The target is the 50S ribosomal protein L7 from Bacillota, possibly one domain of it: MNQFVDVSKVIGMKQTLKAVKEGKALKVILAEDTDESIKKSIVECCDSHQITVERVETKVGLGKAGGIDRAAAVIAIIK
The starting binder is a nanobody, numbered straight along its chain: EVQLVESGGGLVQAGGSLRLSCAASGSISIILASRWYRQAPGKQRELVASIDSGGRTDYVDSVKGRFTISRDNAENTLYLQMNSLKPEDTAVYYCWDLIIGPRIRAYWGQGTQVTVSS

The two are predicted to dock like this:
């Protein structure tokens, strides 16, 4: 048996906001070098739904952590 | 590779205390969230306590005021302080960590037995 489980996730602002609003988000991870308007939207939505936002330094790093070959501004981990 | 190892379980009389530890080792960039679960004989695994990276905690009602979850970030070790133990707390306790290292993944420990005698 594996010691780990792959987690379900969505990538991007629109999908993250939808998941948070629908109560499906476990955790949100936001790259600091993301456009400020996107960061504001994510943070406000997460605060109003009591979801903690974890910050990482770069979109490139977040994309790699999410298992994709592109930068990612935000990722939501799904329950 | 990340491994979670629980310790601190054992046999204790009702009213007693135990402190569970879960040491995370391996390729860890960030621990995003941590939880303790338990599974009593014949029951489904249930969430007991959670702590997020910002230190926010939550507990199942049956343990509130008796159990405290905490984390030592320098040692990547999760704790569960269990006071005023009752026979109903008897279960295998599992730690769960959501970790970036190098990918975002959830990891389970193998469990530690807690037995509370009356």
């Amino acid at each position: 048996m594996n010691q780990f489980v792959d987690v379900s996730k969505v990538i991007g602002m629109k999908q993250t906001l939808k998941a948070v609003k629908e109560g499906k988000a476990l955790k949100v991870i936001l790259a600091e070098d993301t456009d400020e308007s996107i960061k504001k939207s994510i943070v406000e939505c997460c605060d109003s739904h009591q979801i903690t936002v974890e910050r990482v330094e770069t979109k490139v790093g977040l994309g790699k952590a999410g298992g994709i070959d592109r930068a990612a501004a935000v990722i939501a981990i799904i329950k | 590779e990340v491994q979670l190892v629980e310790s601190g379980g054992g046999l204790v009389q009702a009213g007693g205390s135990l402190r569970l530890s879960c040491a995370a080792s391996g390729s860890i960039s960030i621990i995003l969230a941590s939880r303790w679960y338990r599974q009593a004989p014949g029951k489904q695994r249930e969430l007991v306590a959670s702590i997020d990276s910002g230190g926010r905690t939550d507990y199942v009602d049956s343990v509130k005021g008796r159990f405290t979850i905490s984390r030592d970030n320098a040692e990547n070790t999760l704790y569960l302080q269990m006071n005023s133990l009752k026979p109903e707390d008897t279960a295998v306790y599992y730690c769960w960590d959501l970790i970036i290292g190098p990918r975002i993944r959830a990891y389970w420990g193998q469990g530690t037995q807690v037995t509370v005698s009356s």
Every structure and every outcome below is computed by a model, and no experiment has yet tested any of them.

## R105H + Y107T

Would a variant with R105H + Y107T outcompete the parent for the target? Both residues sit in CDR3, the binder's third loop. In the parent, R105 lies against the target's F4 and forms a salt bridge with its D6, while Y107 also rests on F4.

Plausibly it would lose; the prediction puts it behind, so the parent stays. H105 still reaches F4 but has no salt bridge with D6. T107 hydrogen-bonds to the backbone of Q3 and gives up F4. The likely reason is that a small threonine cannot replace a broad aromatic ring, and a mostly neutral histidine pairs poorly with an acid, though the two effects cannot be separated here.

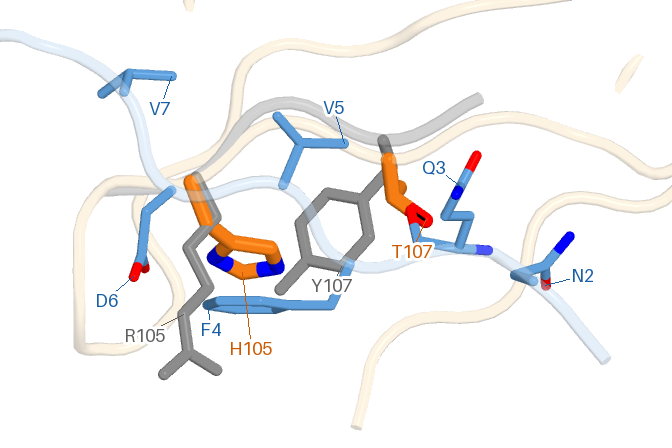
R105H and Y107T beside the target's Q3, F4 and D6, with old side chains gray, new ones orange and target residues blue. Only one of the repeated predictions is pictured each time, with dashes for its possible hydrogen bonds; the text goes by what most predictions agree on, which may be fewer bonds.

## I30F + R103Q

Is I30F + R103Q harmful or helpful to the complex? I30, in CDR1, packs against the target's E54. R103, in CDR3, lies over G67.

Harmful, by the model's estimate, and the parent is kept. Q103 still covers G67, but F30 leaves E54 and only grazes R55. Perhaps the larger ring does not fit where isoleucine did. With two edits made together, neither can be blamed alone.

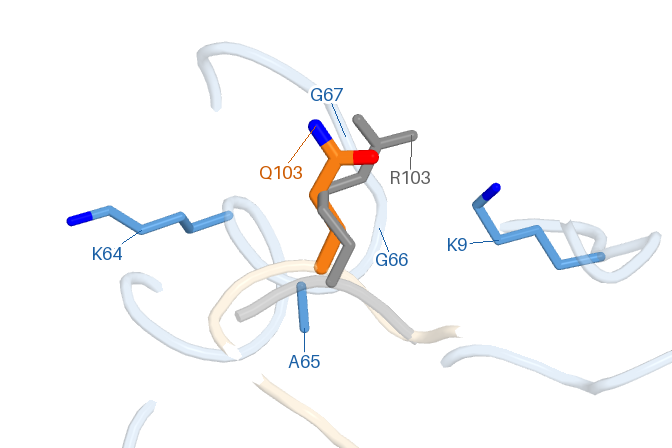
R103Q near the target's K64, A65 and G67.

## A106P

Would A106P disrupt binding to the target? A106 is a small CDR3 residue whose job is done by its backbone, which hydrogen-bonds with the backbone of V5, in a strand of the target.

Yes, binding is predicted to be disrupted, so the parent does not change. P106 touches V7, but the bond to V5 is gone. So are W108's backbone bond with Q3, R105's contact with F4 and R56's hydrogen bond to T52. This edit stands alone, and the inference is direct: proline has no backbone N–H to offer, and it stiffens the chain, which suits a strand-like pairing badly.

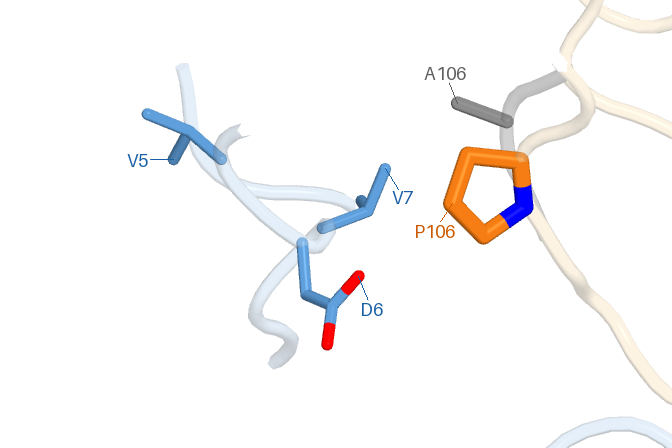
A106P beside the target's V5, D6 and V7.

## I30L + L32E

Is the variant with I30L + L32E a stronger binder than the parent? Both edits fall in CDR1. I30 packs on E54. L32 rests on K27, I29 and E54, and its backbone hydrogen-bonds to K27.

No; it is predicted to be much weaker, and the parent carries on. The model finds no placement for this variant that it can trust, so there are no new contacts to read. A plausible reason is that glutamate puts a charge where a greasy side chain met I29, and puts it close to another acid, E54. I30L came along too, so its share is unknown.

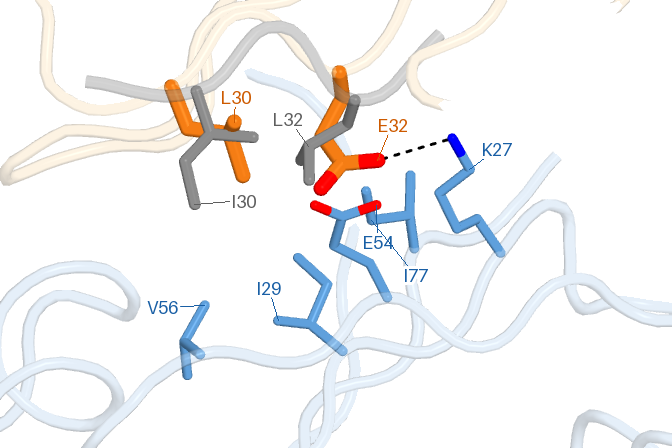
I30L and L32E near the target's K27, I29 and E54.

## G54D + I100L

Would a variant with G54D + I100L outcompete the parent? G54, in CDR2, makes no steady contact with the target. I100, in CDR3, just brushes V56 and A65.

Plausibly it would; the model ranks it ahead, and it becomes the new parent. D54 now packs on T52 and hydrogen-bonds to it, and nearby D52 gains a salt bridge with K27. L100 brushes the same two residues as before. There are losses as well: L32 no longer packs on I29, and R56 drops its bond to T52. The gain may come from added acid and polarity near a lysine and a threonine, but the pair was tested together.

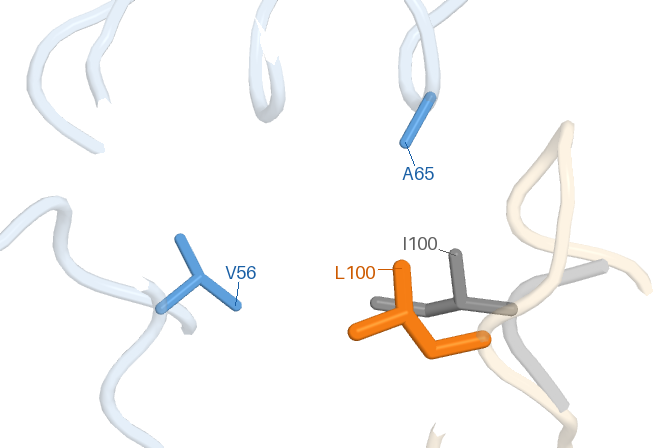
I100L beside the target's V56 and A65.

## A33I

Is A33I harmful or helpful to the complex? A33 sits in CDR1, too short to make steady contact with the target.

Helpful, the model predicts, and I33 joins the parent. The new side chain packs on L26 and on K27, neighbors in a target strand. Since this is the only edit, the predicted gain belongs to it. The likely reason is simple: a larger greasy side chain covers a greasy neighbor that alanine left exposed.

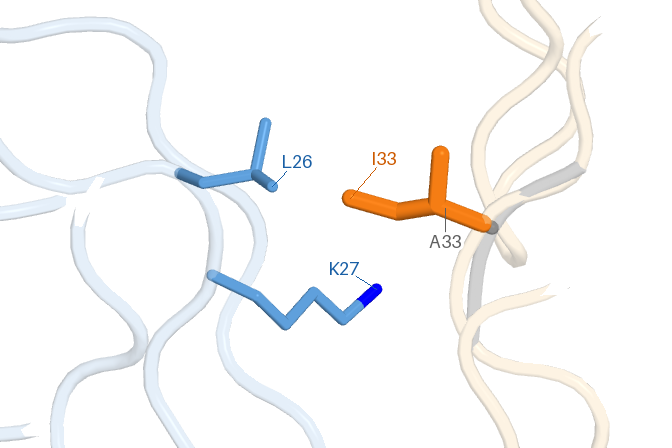
A33I against the target's L26 and K27.

## I30G + A106K

Would I30G + A106K disrupt binding to the target? I30 still packs on E54, and A106 still pairs backbone to backbone with V5.

No, predicted binding looks undisturbed. With nothing gained overall, the parent stays. G30 loses its contact with E54. K106 keeps the backbone pairing with V5 and adds a contact with V7. Elsewhere L32 regains I29 and R56 regains T52, while R103 lets go of A65. Position 106 seems to tolerate a long side chain as long as its backbone can still pair. Whether one edit offsets the other, the contacts cannot say.

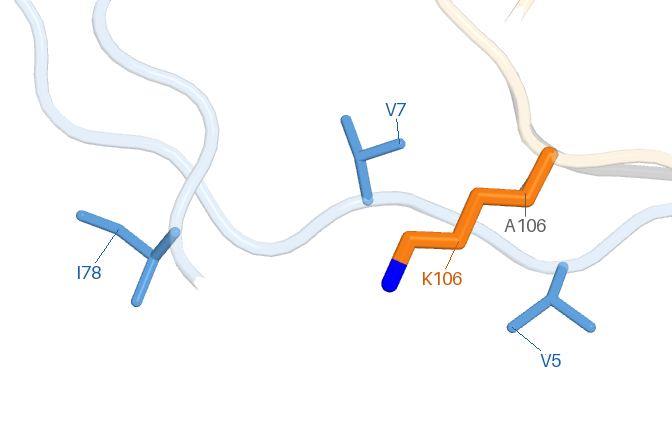
A106K near the target's V5 and V7.

## L32F + G101S

Is the variant with L32F + G101S a stronger binder than the parent? L32 packs on K27 and E54 and hydrogen-bonds to K27 through its backbone. G101, in CDR3, brushes A65.

No, it is predicted to be weaker, and the parent is unchanged. F32 covers K27, I29 and E54, more of the target than leucine did, yet the backbone bond to K27 disappears. S101 no longer reaches A65; L100 now packs there and R103 does not. Perhaps the bulkier ring costs the loop its backbone bond. G101S might matter too, and this test cannot tell them apart.

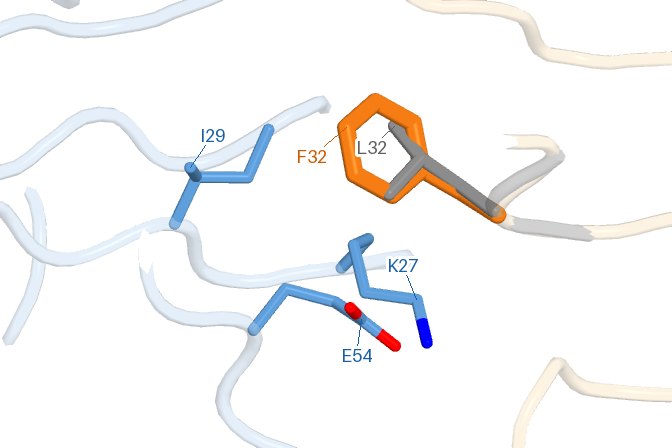
L32F over the target's K27, I29 and E54.

## S53Y + L100A

Would a variant with S53Y + L100A outcompete the parent? S53, in CDR2, is small but busy, hydrogen-bonding to both K27 and E54. L100 brushes V56 and A65.

Plausibly it would lose, and by a wide margin in the prediction; the parent holds. No trustworthy placement emerges, so its contacts remain unknown. One possible cause is size: tyrosine is far bulkier than serine in a spot where serine already bonds to two residues. Trimming L100 to alanine also removes greasy surface, so the blame stays shared.

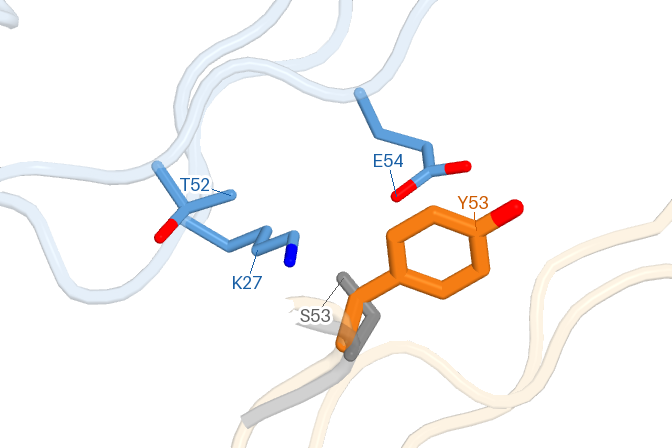
S53Y, laid onto the earlier design's pose, near the target's K27, T52 and E54.

## S29R + I33A + D54G + L100I

Is S29R + I33A + D54G + L100I harmful or helpful to the complex? Three of these edits restore starting residues. I33 packs on L26 and K27, D54 bonds to T52, and L100 brushes V56 and A65. S29, in CDR1, touches nothing steadily.

Harmful, according to the model, so the parent keeps its residues. A33 loses both contacts, G54 merely grazes T52, and D52 loses its salt bridge with K27. I100 now packs on I29, and R29 makes no steady contact. The lost greasy cover and lost acid are the likeliest costs, though four edits moved at once.

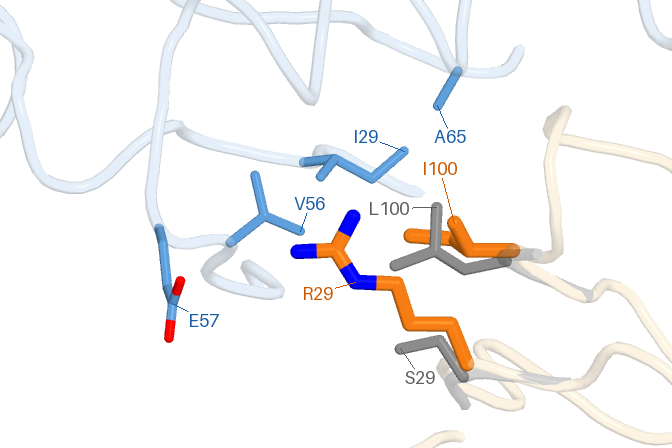
S29R and L100I near the target's I29, V56 and A65.

## L32F

Would L32F, this time alone, disrupt binding to the target? The parent's L32 packs on K27 and E54, with its backbone bonded to K27.

Yes, binding is predicted to be disrupted, and leucine stays in the parent. F32 again spreads over K27, I29 and E54, and again the backbone bond to K27 is missing. D52 also loses its salt bridge with K27, and I104 comes off I29. Now the effect can be pinned on phenylalanine. It touches more locally, but its bulk probably disturbs the neighbors around K27.

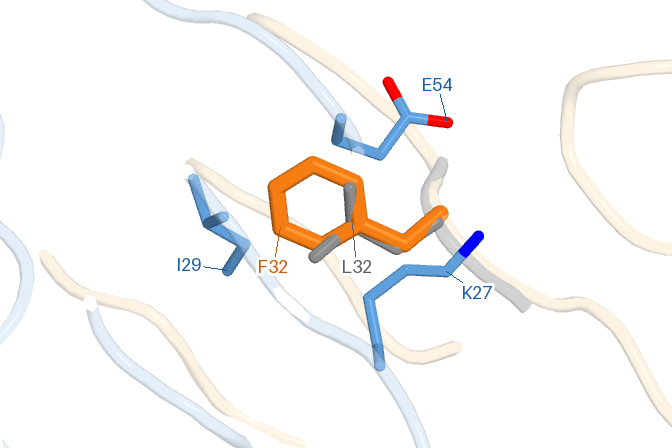
L32F, as a single edit, over the target's K27, I29 and E54.

## L98V + D54S + R103S + A106L

Is the variant with L98V + D54S + R103S + A106L a stronger binder than the parent? L98, in CDR3, packs on I77. D54 bonds to T52, R103 covers A65 and G67, and A106 pairs with V5.

No, it is predicted to be weaker; the parent remains. V98 shifts from I77 to V7, S54 bonds to K27 while still packing on T52, and S103 barely reaches A65. L106 keeps its backbone pairing and packs on V5. L32 loses K27 altogether. Shorter side chains at 98 and 103 may leave surface uncovered, but four edits together hide which one matters.

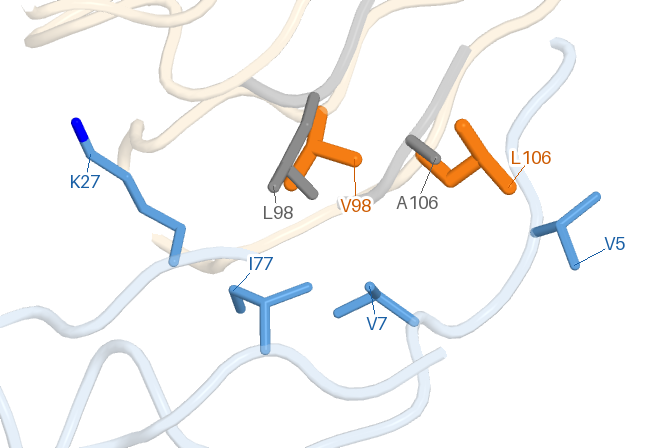
L98V and A106L near the target's V5, V7 and I77.

## I30L + R35W

Would a variant with I30L + R35W outcompete the parent? I30 packs on E54. R35, also in CDR1, brushes L26.

Plausibly it would lose, the model suggests, and the parent goes on as before. What is odd is that the edited residues look fine: L30 still packs on E54, and W35 packs properly on L26. The losses are elsewhere, where D54 no longer packs on T52 and R103 leaves A65. Tryptophan's bulk may push its surroundings out of place, but the contacts do not settle it.

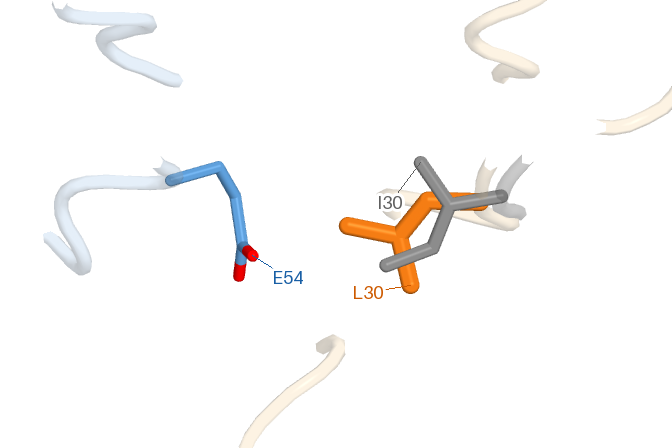
I30L against the target's E54.

## I30L + D54G + W96R + Y107M

Is I30L + D54G + W96R + Y107M harmful or helpful to the complex? I30 packs on E54, D54 on T52 and Y107 on F4. W96, in CDR3, brushes L26.

Harmful, and severely so in the prediction; none of the four is carried forward. The model gives no dependable placement, so nothing can be said about new contacts. Replacing a large aromatic residue near L26 with a charged arginine is a plausible problem. Losing the tyrosine ring over F4 is another. The test does not separate them.

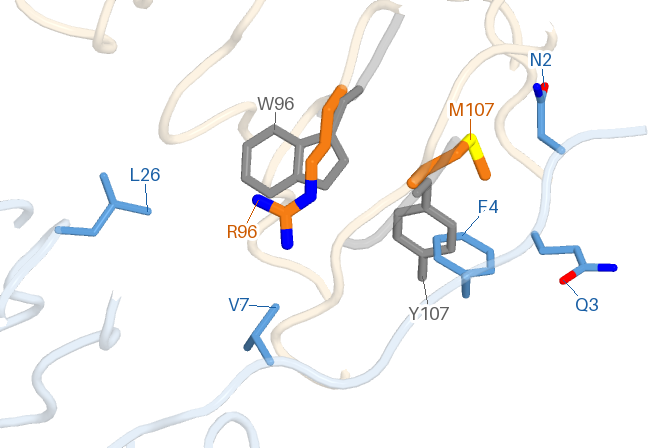
W96R and Y107M near the target's L26 and F4.

## S29R + R56S + L100I + P102D

Would S29R + R56S + L100I + P102D disrupt binding to the target? S29 makes no steady contact. R56, in CDR2, hydrogen-bonds to the backbone of Q50. L100 brushes V56 and A65, and P102, in CDR3, brushes K64 and A65.

No, the model expects it to enhance binding, and all four edits enter the parent. The contacts explain little of this. R29 and S56 touch nothing steadily, I100 brushes I29 as well as V56 and A65, and D102 brushes what proline did. L32 regains I29 and I104 gains I75, while D54 loses its firm hold on T52. An acid at 102, near K64, could help through charge, but no single edit has earned the credit.

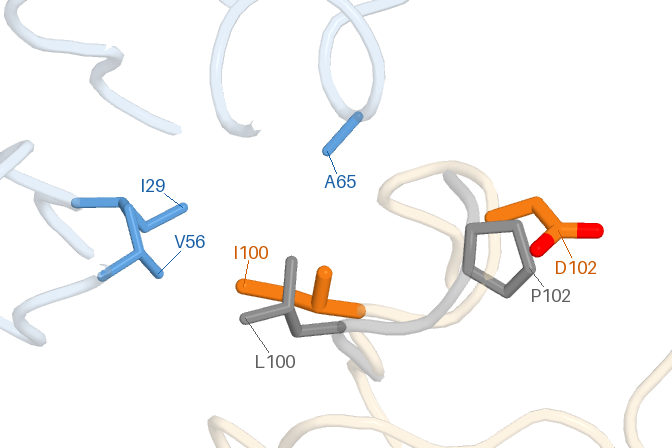
L100I and P102D near the target's I29, V56 and A65.

## L32Q + I104V

Is the variant with L32Q + I104V a stronger binder than the parent? L32 packs on K27, I29 and E54. I104, in CDR3, packs on A65, I75 and I77 and pairs backbone to backbone with A65.

No, it is predicted to be far weaker, so the parent stays. Q32 gains hydrogen bonds to K27 from both its backbone and its side chain, but loses I29. V104 keeps its pairing and loses I75. Extra polar bonds evidently do not rescue the model's verdict. Less greasy cover at both positions is the likely reason, in unknown proportions.

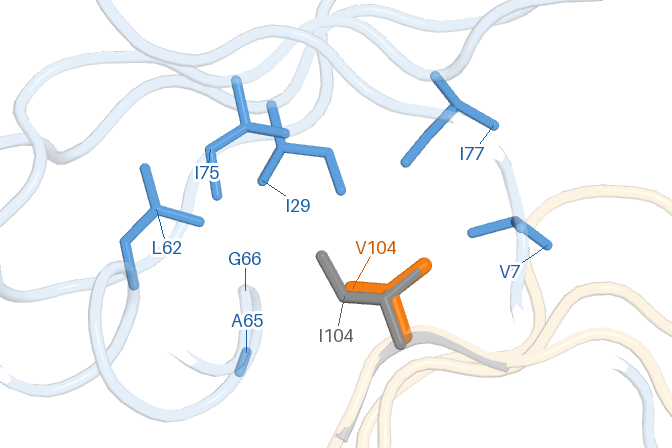
I104V among the target's A65, I75 and I77.

## S53R

Would an S53R variant outcompete the parent? S53 hydrogen-bonds to K27 and E54 at once.

Plausibly it would lose, in the model's view, and serine is retained. R53 packs on E54 and forms a salt bridge with it, which sounds like an improvement. But the bond to K27 is gone, and D52 loses its hydrogen bond to T52. I100 and I104 both pick up I29, without changing the verdict. As a single edit, this points to arginine itself: its positive charge suits E54 but probably sits poorly beside K27.

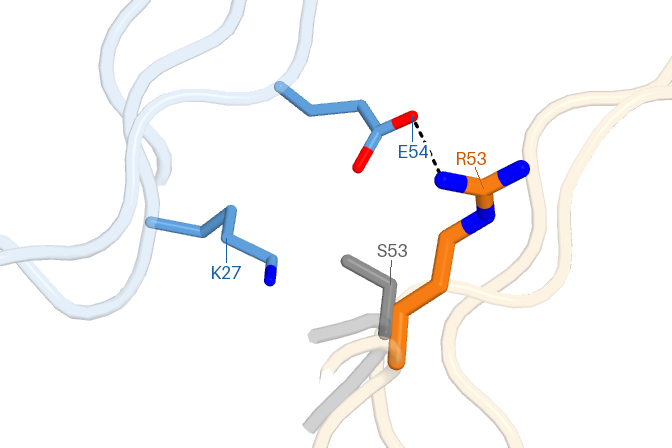
S53R between the target's K27 and E54.

## D54S + I104V

Is D54S + I104V harmful or helpful to the complex? D54 now only grazes T52, while I104 packs on A65, I75 and I77.

Harmful, the prediction says, and the parent is left alone. S54 grazes T52 just as aspartate did. Yet D52 loses both its salt bridge with K27 and its packing on T52. V104 keeps the backbone pairing with A65 but misses I75. Removing one acid and shortening one greasy side chain are both plausible costs, and they arrive together.

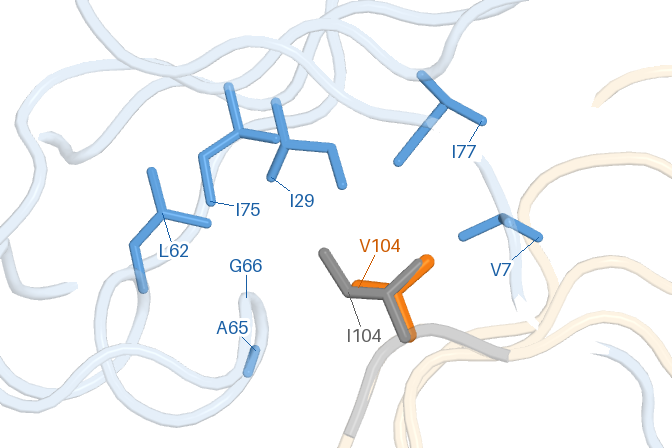
I104V, here tested with D54S, near the target's A65, I75 and I77.

## S53Y + D54G + I104V + A106V

Would S53Y + D54G + I104V + A106V disrupt binding to the target? S53 bonds to K27 and E54, D54 grazes T52, I104 packs on A65, I75 and I77, and A106 pairs with V5.

Yes, and the predicted disruption is large; the parent stands. The whole binder shifts. Y53 keeps only E54, V104 pairs with V7 instead of A65, and L32 loses K27 and E54. V106 still pairs with V5. D52 ends up close to E54, where two negative charges should repel. That is a likely part of the cost, though four edits share it.

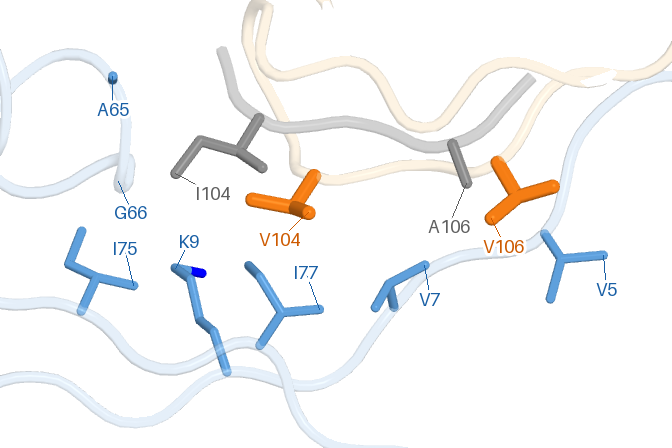
I104V and A106V near the target's V5, V7 and A65.

## What this target wants

The best design overall is the last parent, predicted to be far better than the start. It differs from it by S29R, A33I, G54D, R56S and P102D, with I100 back to its original identity: EVQLVESGGGLVQAGGSLRLSCAASGSIRIILISRWYRQAPGKQRELVASIDSDGSTDYVDSVKGRFTISRDNAENTLYLQMNSLKPEDTAVYYCWDLIIGDRIRAYWGQGTQVTVSS

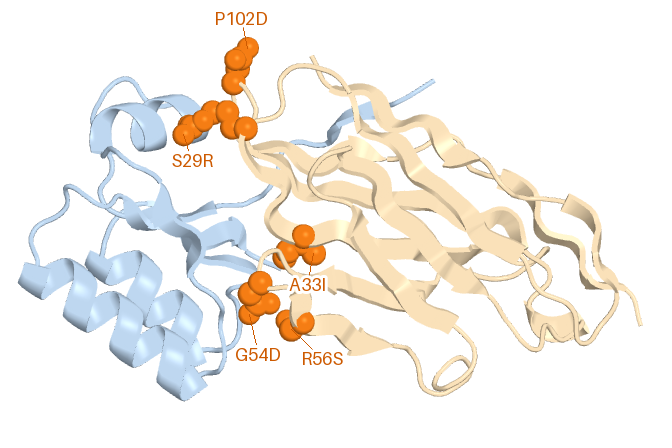
The whole final complex, target pale blue and binder pale orange, with side chains that differ from the start as orange spheres.

So what do the predictions favor? In CDR1, greasy side chains of the right size. Leucine at 32 covers K27, I29 and E54, and phenylalanine alone does worse there; glutamate and glutamine also fare badly, though in company. Isoleucine at 33 covers L26 and K27, the clearest single gain. Position 30 looks less demanding, since glycine there came in a variant that held even.

In CDR2, keep serine at 53, small enough to bond to both K27 and E54. Arginine alone is predicted to be worse, and tyrosine appears only in variants that fail badly. Acids suit the ground near K27: D52 forms the salt bridge, and D54 seems to support it, though 54 was never tested alone.

In CDR3, protect the backbone pairings with V5 and A65. Avoid proline at 106. Isoleucine at 104 and leucine at 98 cover the greasy patch around I77, and shortening either has only accompanied losses. Aromatic Y107, with R105 beside it, is the safer choice over F4. The acid at 102, near K64, is promising but unproven on its own.

Above all, the predictions warn against counting contacts: several variants gain a bond or a wider touch and still rank lower.